# Redesigning a nanobody against a putative phage tail protein

The target is a putative tail protein, or possibly one domain of it, from an unclassified Caudoviricetes phage. Its site comprises a strand near the N-terminus, adjoining loops and a helical surface.

Target sequence: MKSKTITLPQPMMIDGKEQAEITINEPNIAAMQGLEMSGIIRGDITQLMILIPKITEISSADLNKISFANMAALSLGVTGFLG

Starting nanobody: QVQLVESGGGSVQAGGSLRLSCAASGQTSSIGLMGWFRQAPGKEREGVAALLTRTGITYYADSVKGRFTVSLDNAKNTVYLQMNSLKPEDTALYYCAAQVIERPGKTQQRIPLYWGQGTQVTVSA

Predicted structure:
């Protein structure tokens, strides 16, 4: 299984600890269930909010607090697996 | 290896406009994200705007929406930040940042984030 570790532009809280590095796992078919590859590639926020907790250490609760800059970095990291 | 050089900063009166440029050089074909950040004295660095280079999707901080526009000239590998209706609160050192897309055969990778040296923007009342 492929993964990548990205450096976030801004540190964020993950399970009560501040960190700036996030590991993103390559999505499998189960993680993509109910999602569209084209939507993820376009950066659809609703779909990214569903996918990211399934393939990273970021919980849905922590993801709800994310800065736009960090979301952009996560979006880039995720779509790099799909292209 | 990517190098980023910001330009276009300066002093302007409130209500004025400035356009910042960030020219990328080096292995620029691998850049997937370019963004602008700023840091005022005594404050944390904050994101201002970002652009996904392949799709053109843009993101903005709430404090700059409607006033700032980020854009990309692919031929020049240059991202711009058009800043209109400037306020004294926009005074900061503005940094460009870039993140690459890598598609290697490796199972695990670390993806670096590159920063420029910054350009000063000063908005007087």

All structures and binding effects here are model predictions, and experiments might disagree. Numbering is sequential along each chain, and residues are the nanobody's unless marked as the target's. Each variant modifies the template, the best design so far.

## Threonine 107 to isoleucine, isoleucine 111 to proline, leucine 113 to isoleucine

Problem: In CDR3, Thr107 and Ile111 form backbone hydrogen bonds with target Ser3 and Thr5, while Leu113 rests on target Thr7 and Pro9. How do these replacements fare?

Solution: They bring a large predicted loss, with no reliable binding pose. Proline lacks a backbone NH and may disrupt strand pairing, though its effect is not isolated.

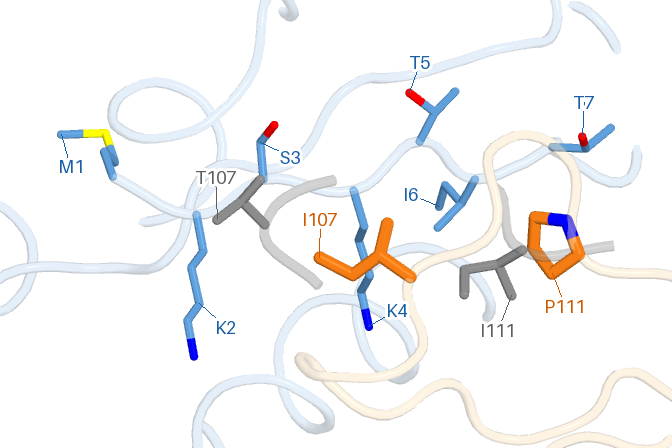
Isoleucine 111 to proline and threonine 107 to isoleucine beside target Met1 through Thr7, with old side chains gray, new ones orange and target residues blue. The close-ups each come from a single predicted structure, whose polar contacts are dashed; the text goes by what most predictions agree on, which may be fewer bonds.

## Threonine 55 to alanine, isoleucine 57 to asparagine, leucine 113 to alanine

Problem: In CDR2, Thr55 grazes target Ile41 and Ile57 meets target Arg42; Leu113 covers target Pro9. What follows?

Solution: The variant is computed to be strongly unfavorable, its placement uncertain. Shortening Leu113 may remove useful nonpolar contact.

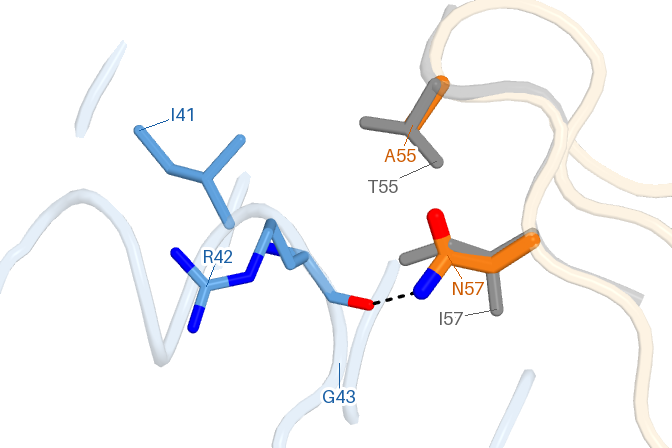
Isoleucine 57 to asparagine and threonine 55 to alanine near target Ile41 and Arg42.

## Glycine 32 to lysine, alanine 50 to aspartate, leucine 113 to lysine

Problem: Gly32 in CDR1 brushes target Leu76, Ala50 skims target Phe68 and Ala72, and Leu113 covers target Pro9. Do charges suit these positions?

Solution: Together they are predicted to be very harmful. No dependable pose emerges, perhaps because burying charges against nonpolar groups is costly.

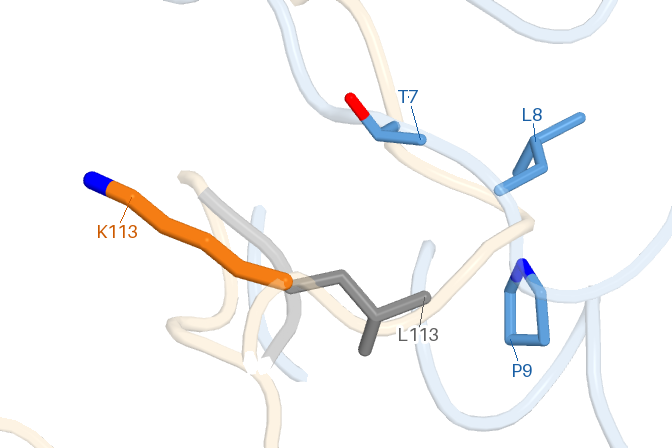
Leucine 113 to lysine, overlaid on the template's pose near target Thr7 and Pro9.

## Glutamine 109 to threonine

Problem: Gln109 in CDR3 pairs with target Ser3 and Thr5 through its backbone. Does its side chain matter?

Solution: This replacement is a predicted gain and enters the template. Thr109 keeps the bond to target Thr5 and touches target Lys4, while Leu52 reaches target Leu76. The backbone bonds to target Ser3 disappear, as does Arg110's salt bridge to target Glu21. Threonine's preference for strands may explain the benefit.

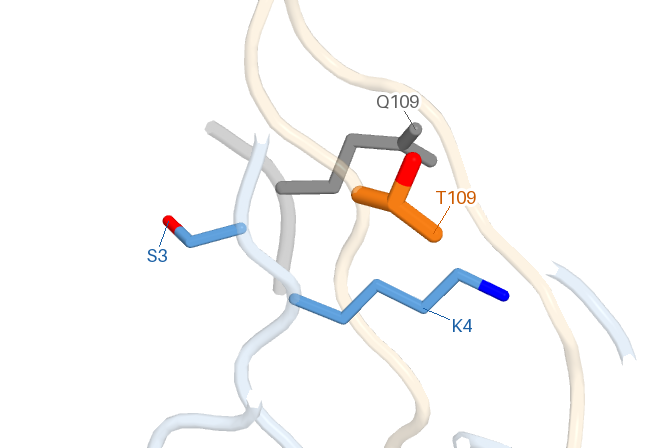
Glutamine 109 to threonine beside target Ser3 and Lys4.

## Isoleucine 57 to tryptophan, glutamate 102 to glutamine, glutamine 108 to histidine

Problem: Ile57 now only grazes target Arg42, and CDR3's Glu102 and Gln108 lack steady contacts. What does replacing them do?

Solution: The combination is computed to be unfavorable. Trp57 lies against target Arg42, Gln102 hydrogen-bonds to target Lys4, and His108 to target Ser3 and Thr5, while Leu52 and Thr109 lose their packing. These contacts do not clearly explain the loss.

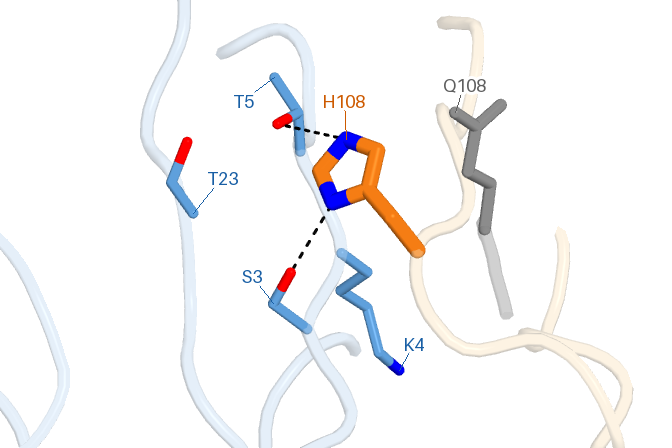
Glutamine 108 to histidine near target Ser3, Lys4 and Thr5.

## Glycine 32 to arginine, leucine 33 to aspartate, isoleucine 111 to aspartate

Problem: Gly32 skims target Leu76, Leu33 touches target Ala72, and Ile111 lies on target Ile6. How does the interface respond?

Solution: The predicted loss is large, leaving no trustworthy pose. Aspartates probably match these nonpolar partners poorly.

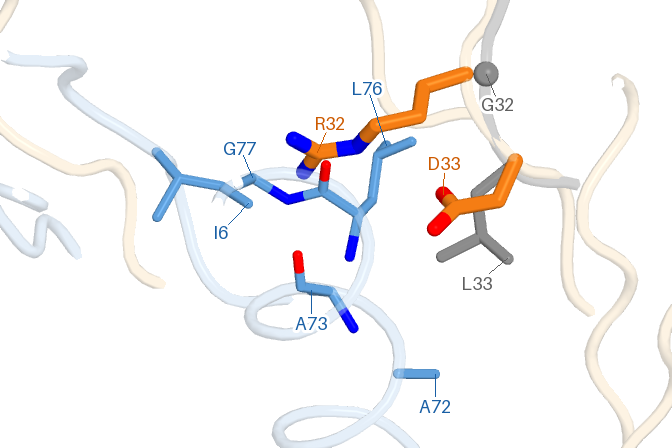
Leucine 33 to aspartate and glycine 32 to arginine, overlaid on the template's pose near target Ala72 and Leu76.

## Leucine 33 to isoleucine, arginine 54 to asparagine, threonine 109 to methionine

Problem: Leu33 meets target Ala72, CDR2's Arg54 brushes target Gly83, and Thr109 contacts target Lys4 and Thr5. What happens here?

Solution: This variant is predicted to be very harmful and cannot be placed confidently. Altered branching at 33 or extra length at 109 could be responsible.

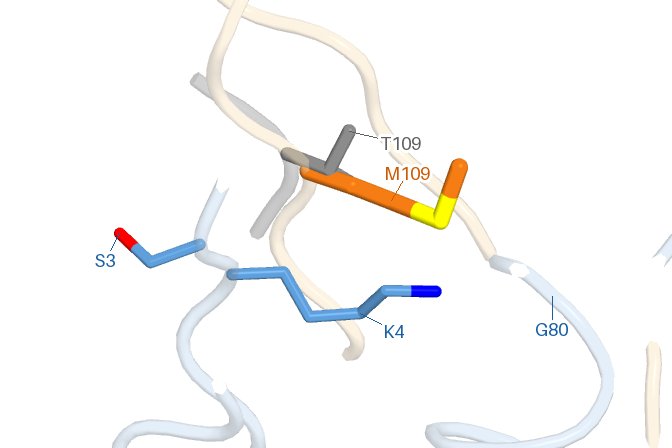
Threonine 109 to methionine near target Ser3, Lys4 and Gly80.

## Isoleucine 57 to threonine, tyrosine 59 to phenylalanine, threonine 109 to glycine

Problem: Ile57 grazes target Arg42, CDR2's Tyr59 covers target Phe68 and Ala72, and Thr109 touches target Lys4. What does trimming them do?

Solution: It is predicted to be harmless but no better, so the template stays. Thr57 hydrogen-bonds to target Arg42's backbone, Phe59 keeps the ring contacts, and Gly109 pairs with target Ser3 and Thr5. Backbone pairing may suffice at 109.

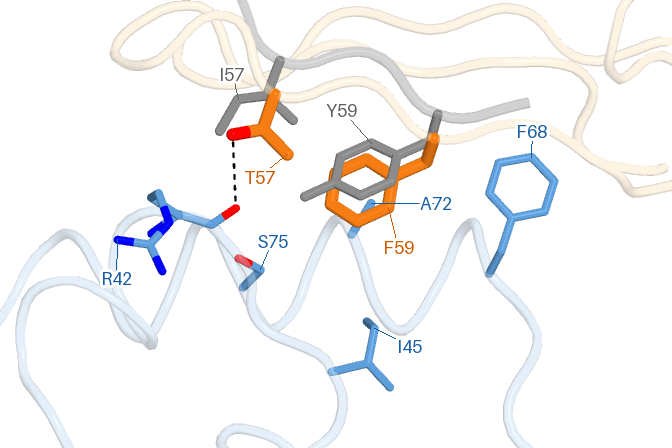
Tyrosine 59 to phenylalanine and isoleucine 57 to threonine near target Arg42, Phe68 and Ala72.

## Serine 29 to phenylalanine, tyrosine 59 to phenylalanine, glutamine 108 to histidine

Problem: Tyr59 sits on target Phe68 and Ala72, whereas CDR1's Ser29 and CDR3's Gln108 have no steady partner. How does this set compare?

Solution: It is computed to be favorable and becomes the template. His108 hydrogen-bonds to target Ser3 and Thr5, Phe59 retains its partners, and Phe29 makes no lasting contact. Histidine may secure the strand, but it also appears in an unfavorable variant, so credit remains uncertain.

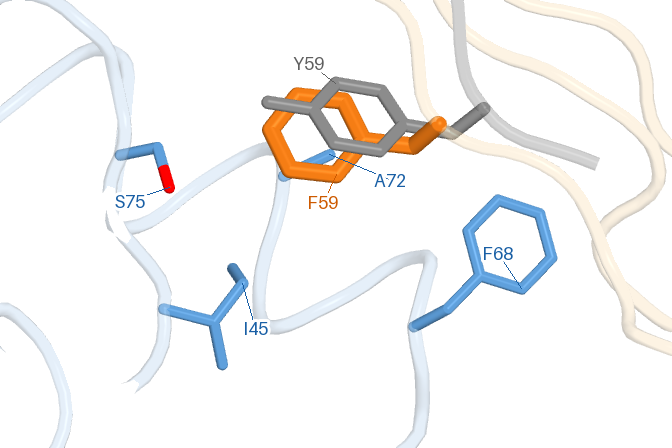
Tyrosine 59 to phenylalanine near target Phe68, Ala72 and Ser75.

## Glycine 105 to serine, isoleucine 111 to tyrosine, leucine 113 to valine

Problem: Gly105 brushes target Lys2, Ile111 contacts target Lys4 and Ile6, and Leu113 spans target Thr7 and Pro9. Does redistributing CDR3's bulk help?

Solution: The result is a predicted loss. Tyr111 additionally reaches target Leu76 and Gly77, but Val113 loses target Pro9. Trp115 picks up that contact, perhaps as a poor substitute.

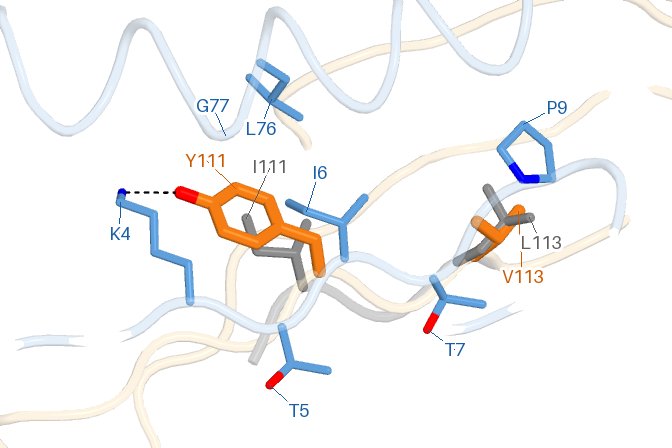
Isoleucine 111 to tyrosine and leucine 113 to valine near target Ile6, Pro9 and Leu76.

## Isoleucine 57 to histidine, threonine 109 to arginine, isoleucine 111 to valine

Problem: Ile57 meets target Arg42, while Thr109 and Ile111 pair with the target strand. What should we expect?

Solution: The set is computed to be highly unfavorable, without a credible pose. Arginine near target Lys4 might cause charge repulsion.

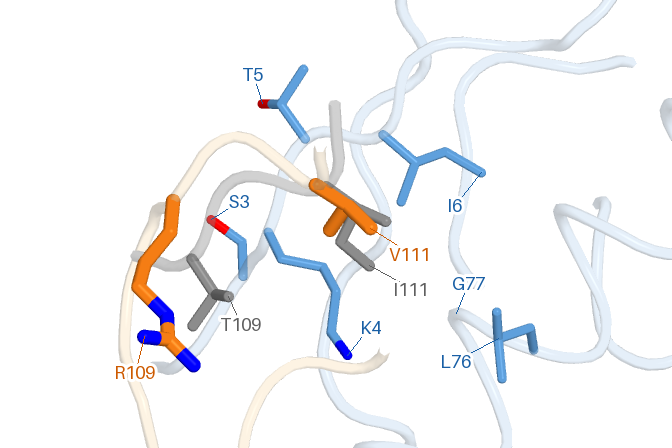
Isoleucine 111 to valine and threonine 109 to arginine near target Lys4 and Ile6.

## Isoleucine 57 to valine, phenylalanine 59 to tyrosine, glutamine 99 to phenylalanine

Problem: Ile57 touches target Arg42, Phe59 covers target Phe68, and CDR3's Gln99 hydrogen-bonds to target Thr7's backbone. Which way does this variant go?

Solution: It is predicted to be harmful. Val57 keeps its partner, Tyr59 adds a bond to target Ser75, and Phe99 nestles among target Ile6, Pro9, Ala73 and Leu76. Losing glutamine's hydrogen bond may outweigh these additions.

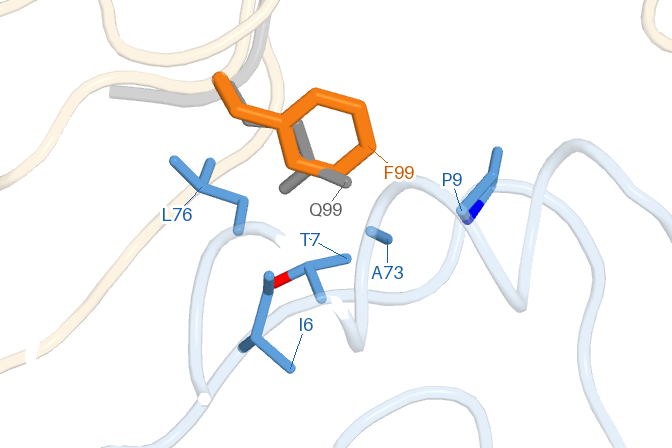
Glutamine 99 to phenylalanine near target Ile6, Thr7 and Leu76.

## Arginine 54 to isoleucine, glutamine 99 to arginine, threonine 109 to glutamate

Problem: Arg54 lacks a steady partner, Gln99 contacts target Ile6 and Thr7, and Thr109 pairs with target Ser3 and Thr5. What does rearranging charge do?

Solution: A large predicted loss follows, with the pose unresolved. Arginine may fit poorly in the largely nonpolar surroundings of 99.

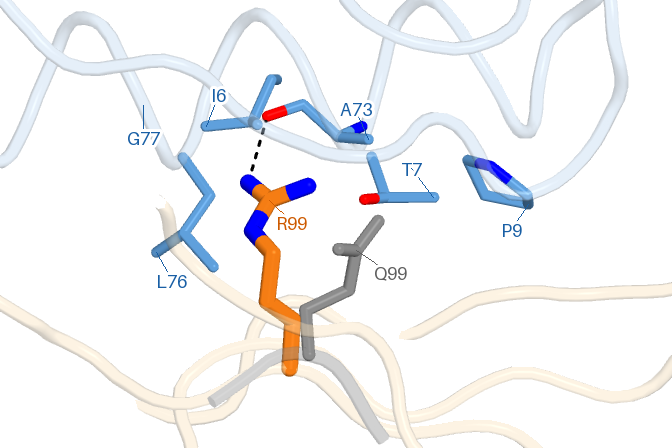
Glutamine 99 to arginine near target Ile6, Thr7 and Leu76.

## Isoleucine 57 to tryptophan, proline 104 to leucine, glycine 105 to serine

Problem: Ile57 rests on target Arg42; in CDR3, Pro104 has no steady contact and Gly105 skims target Lys2. What results?

Solution: These replacements are predicted to be helpful and join the template. Trp57 spans target Arg42 and Gly43, and Thr107 gains target Lys2, while Leu104 and Ser105 make no lasting contact. The broad ring or an altered loop may contribute; tryptophan's earlier appearance in a loss suggests context matters.

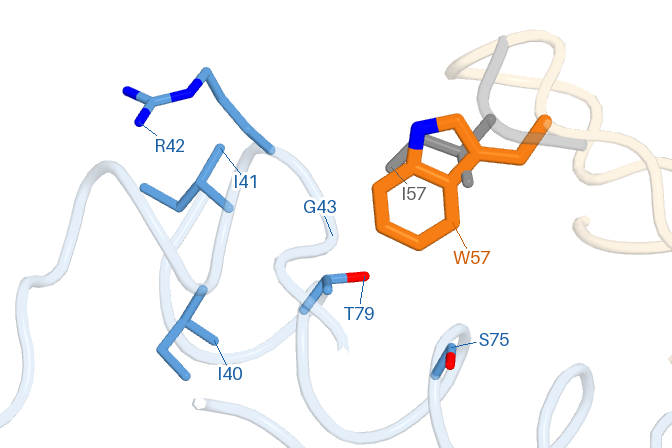
Isoleucine 57 to tryptophan near target Arg42 and Gly43.

## Leucines 33, 52 and 113 to phenylalanine

Problem: Leu33 touches target Ala72 and Ala73, Leu52 meets target Leu76, and Leu113 covers target Thr7 and Pro9. Do rings suit these spots?

Solution: They are computed to be strongly unfavorable together, yielding no reliable pose. The positions remain nonpolar, so crowding is a plausible cause.

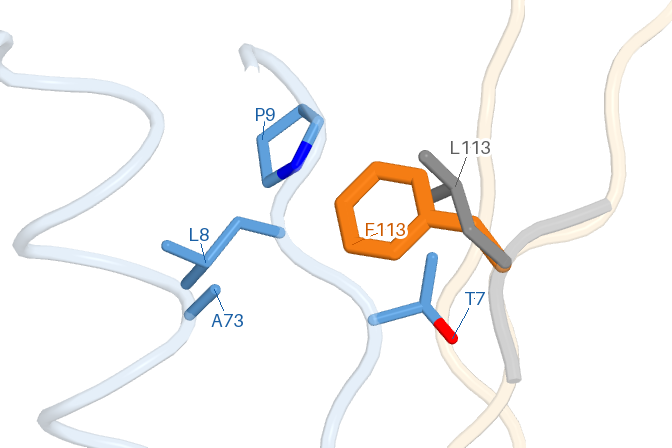
Leucine 113 to phenylalanine, overlaid on the template's pose near target Thr7 and Pro9.

## Glutamate 102 to glutamine

Problem: Glu102 has no steady target contact. Does removing its charge matter?

Solution: The replacement is predicted to be neutral, and the template stands. Gln102 likewise finds no partner, which probably explains the indifference.

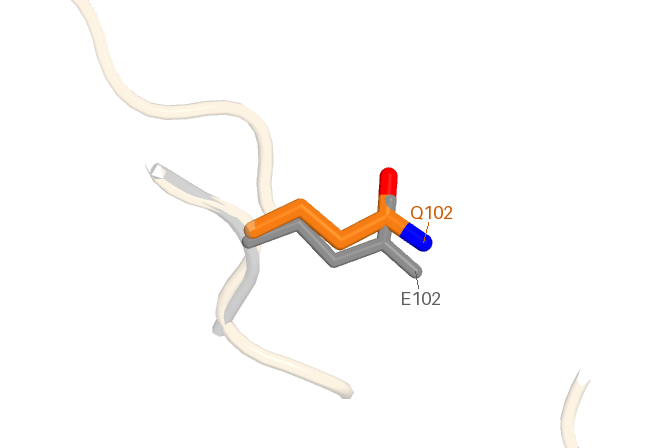
Glutamate 102 to glutamine, with no target residue close enough to draw.

## What this target wants

The best design carries serine 29 to phenylalanine, isoleucine 57 to tryptophan, tyrosine 59 to phenylalanine, proline 104 to leucine, glycine 105 to serine, glutamine 108 to histidine and glutamine 109 to threonine. It is a large predicted gain over the start, with a moderately confident interface.

Final sequence: QVQLVESGGGSVQAGGSLRLSCAASGQTFSIGLMGWFRQAPGKEREGVAALLTRTGWTFYADSVKGRFTVSLDNAKNTVYLQMNSLKPEDTALYYCAAQVIERLSKTHTRIPLYWGQGTQVTVSA

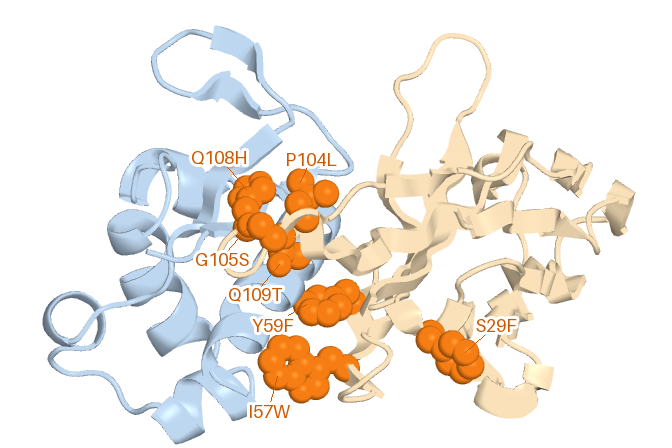
The final complex, with the target pale blue, the nanobody pale orange and changed side chains as orange spheres.

The predictions favor a CDR3 that pairs with target Ser3, Thr5 and Thr7 through the backbone at 107, 109 and 111. Threonine at 109 is the only isolated gain, and His108 and Gln99 supply side-chain hydrogen bonds. Aliphatic Ile111 and Leu113 cover target Ile6 and Pro9.

Against the target helices, the predictions favor leucines at 33 and 52 and aromatic rings at 57 and 59, supported by framework Phe37 and Ala61. They disfavor charges on these nonpolar patches, proline in the paired strand, long or charged side chains at 109, and replacing Gln99 or Leu113, although each warning rests on replacements made in combination.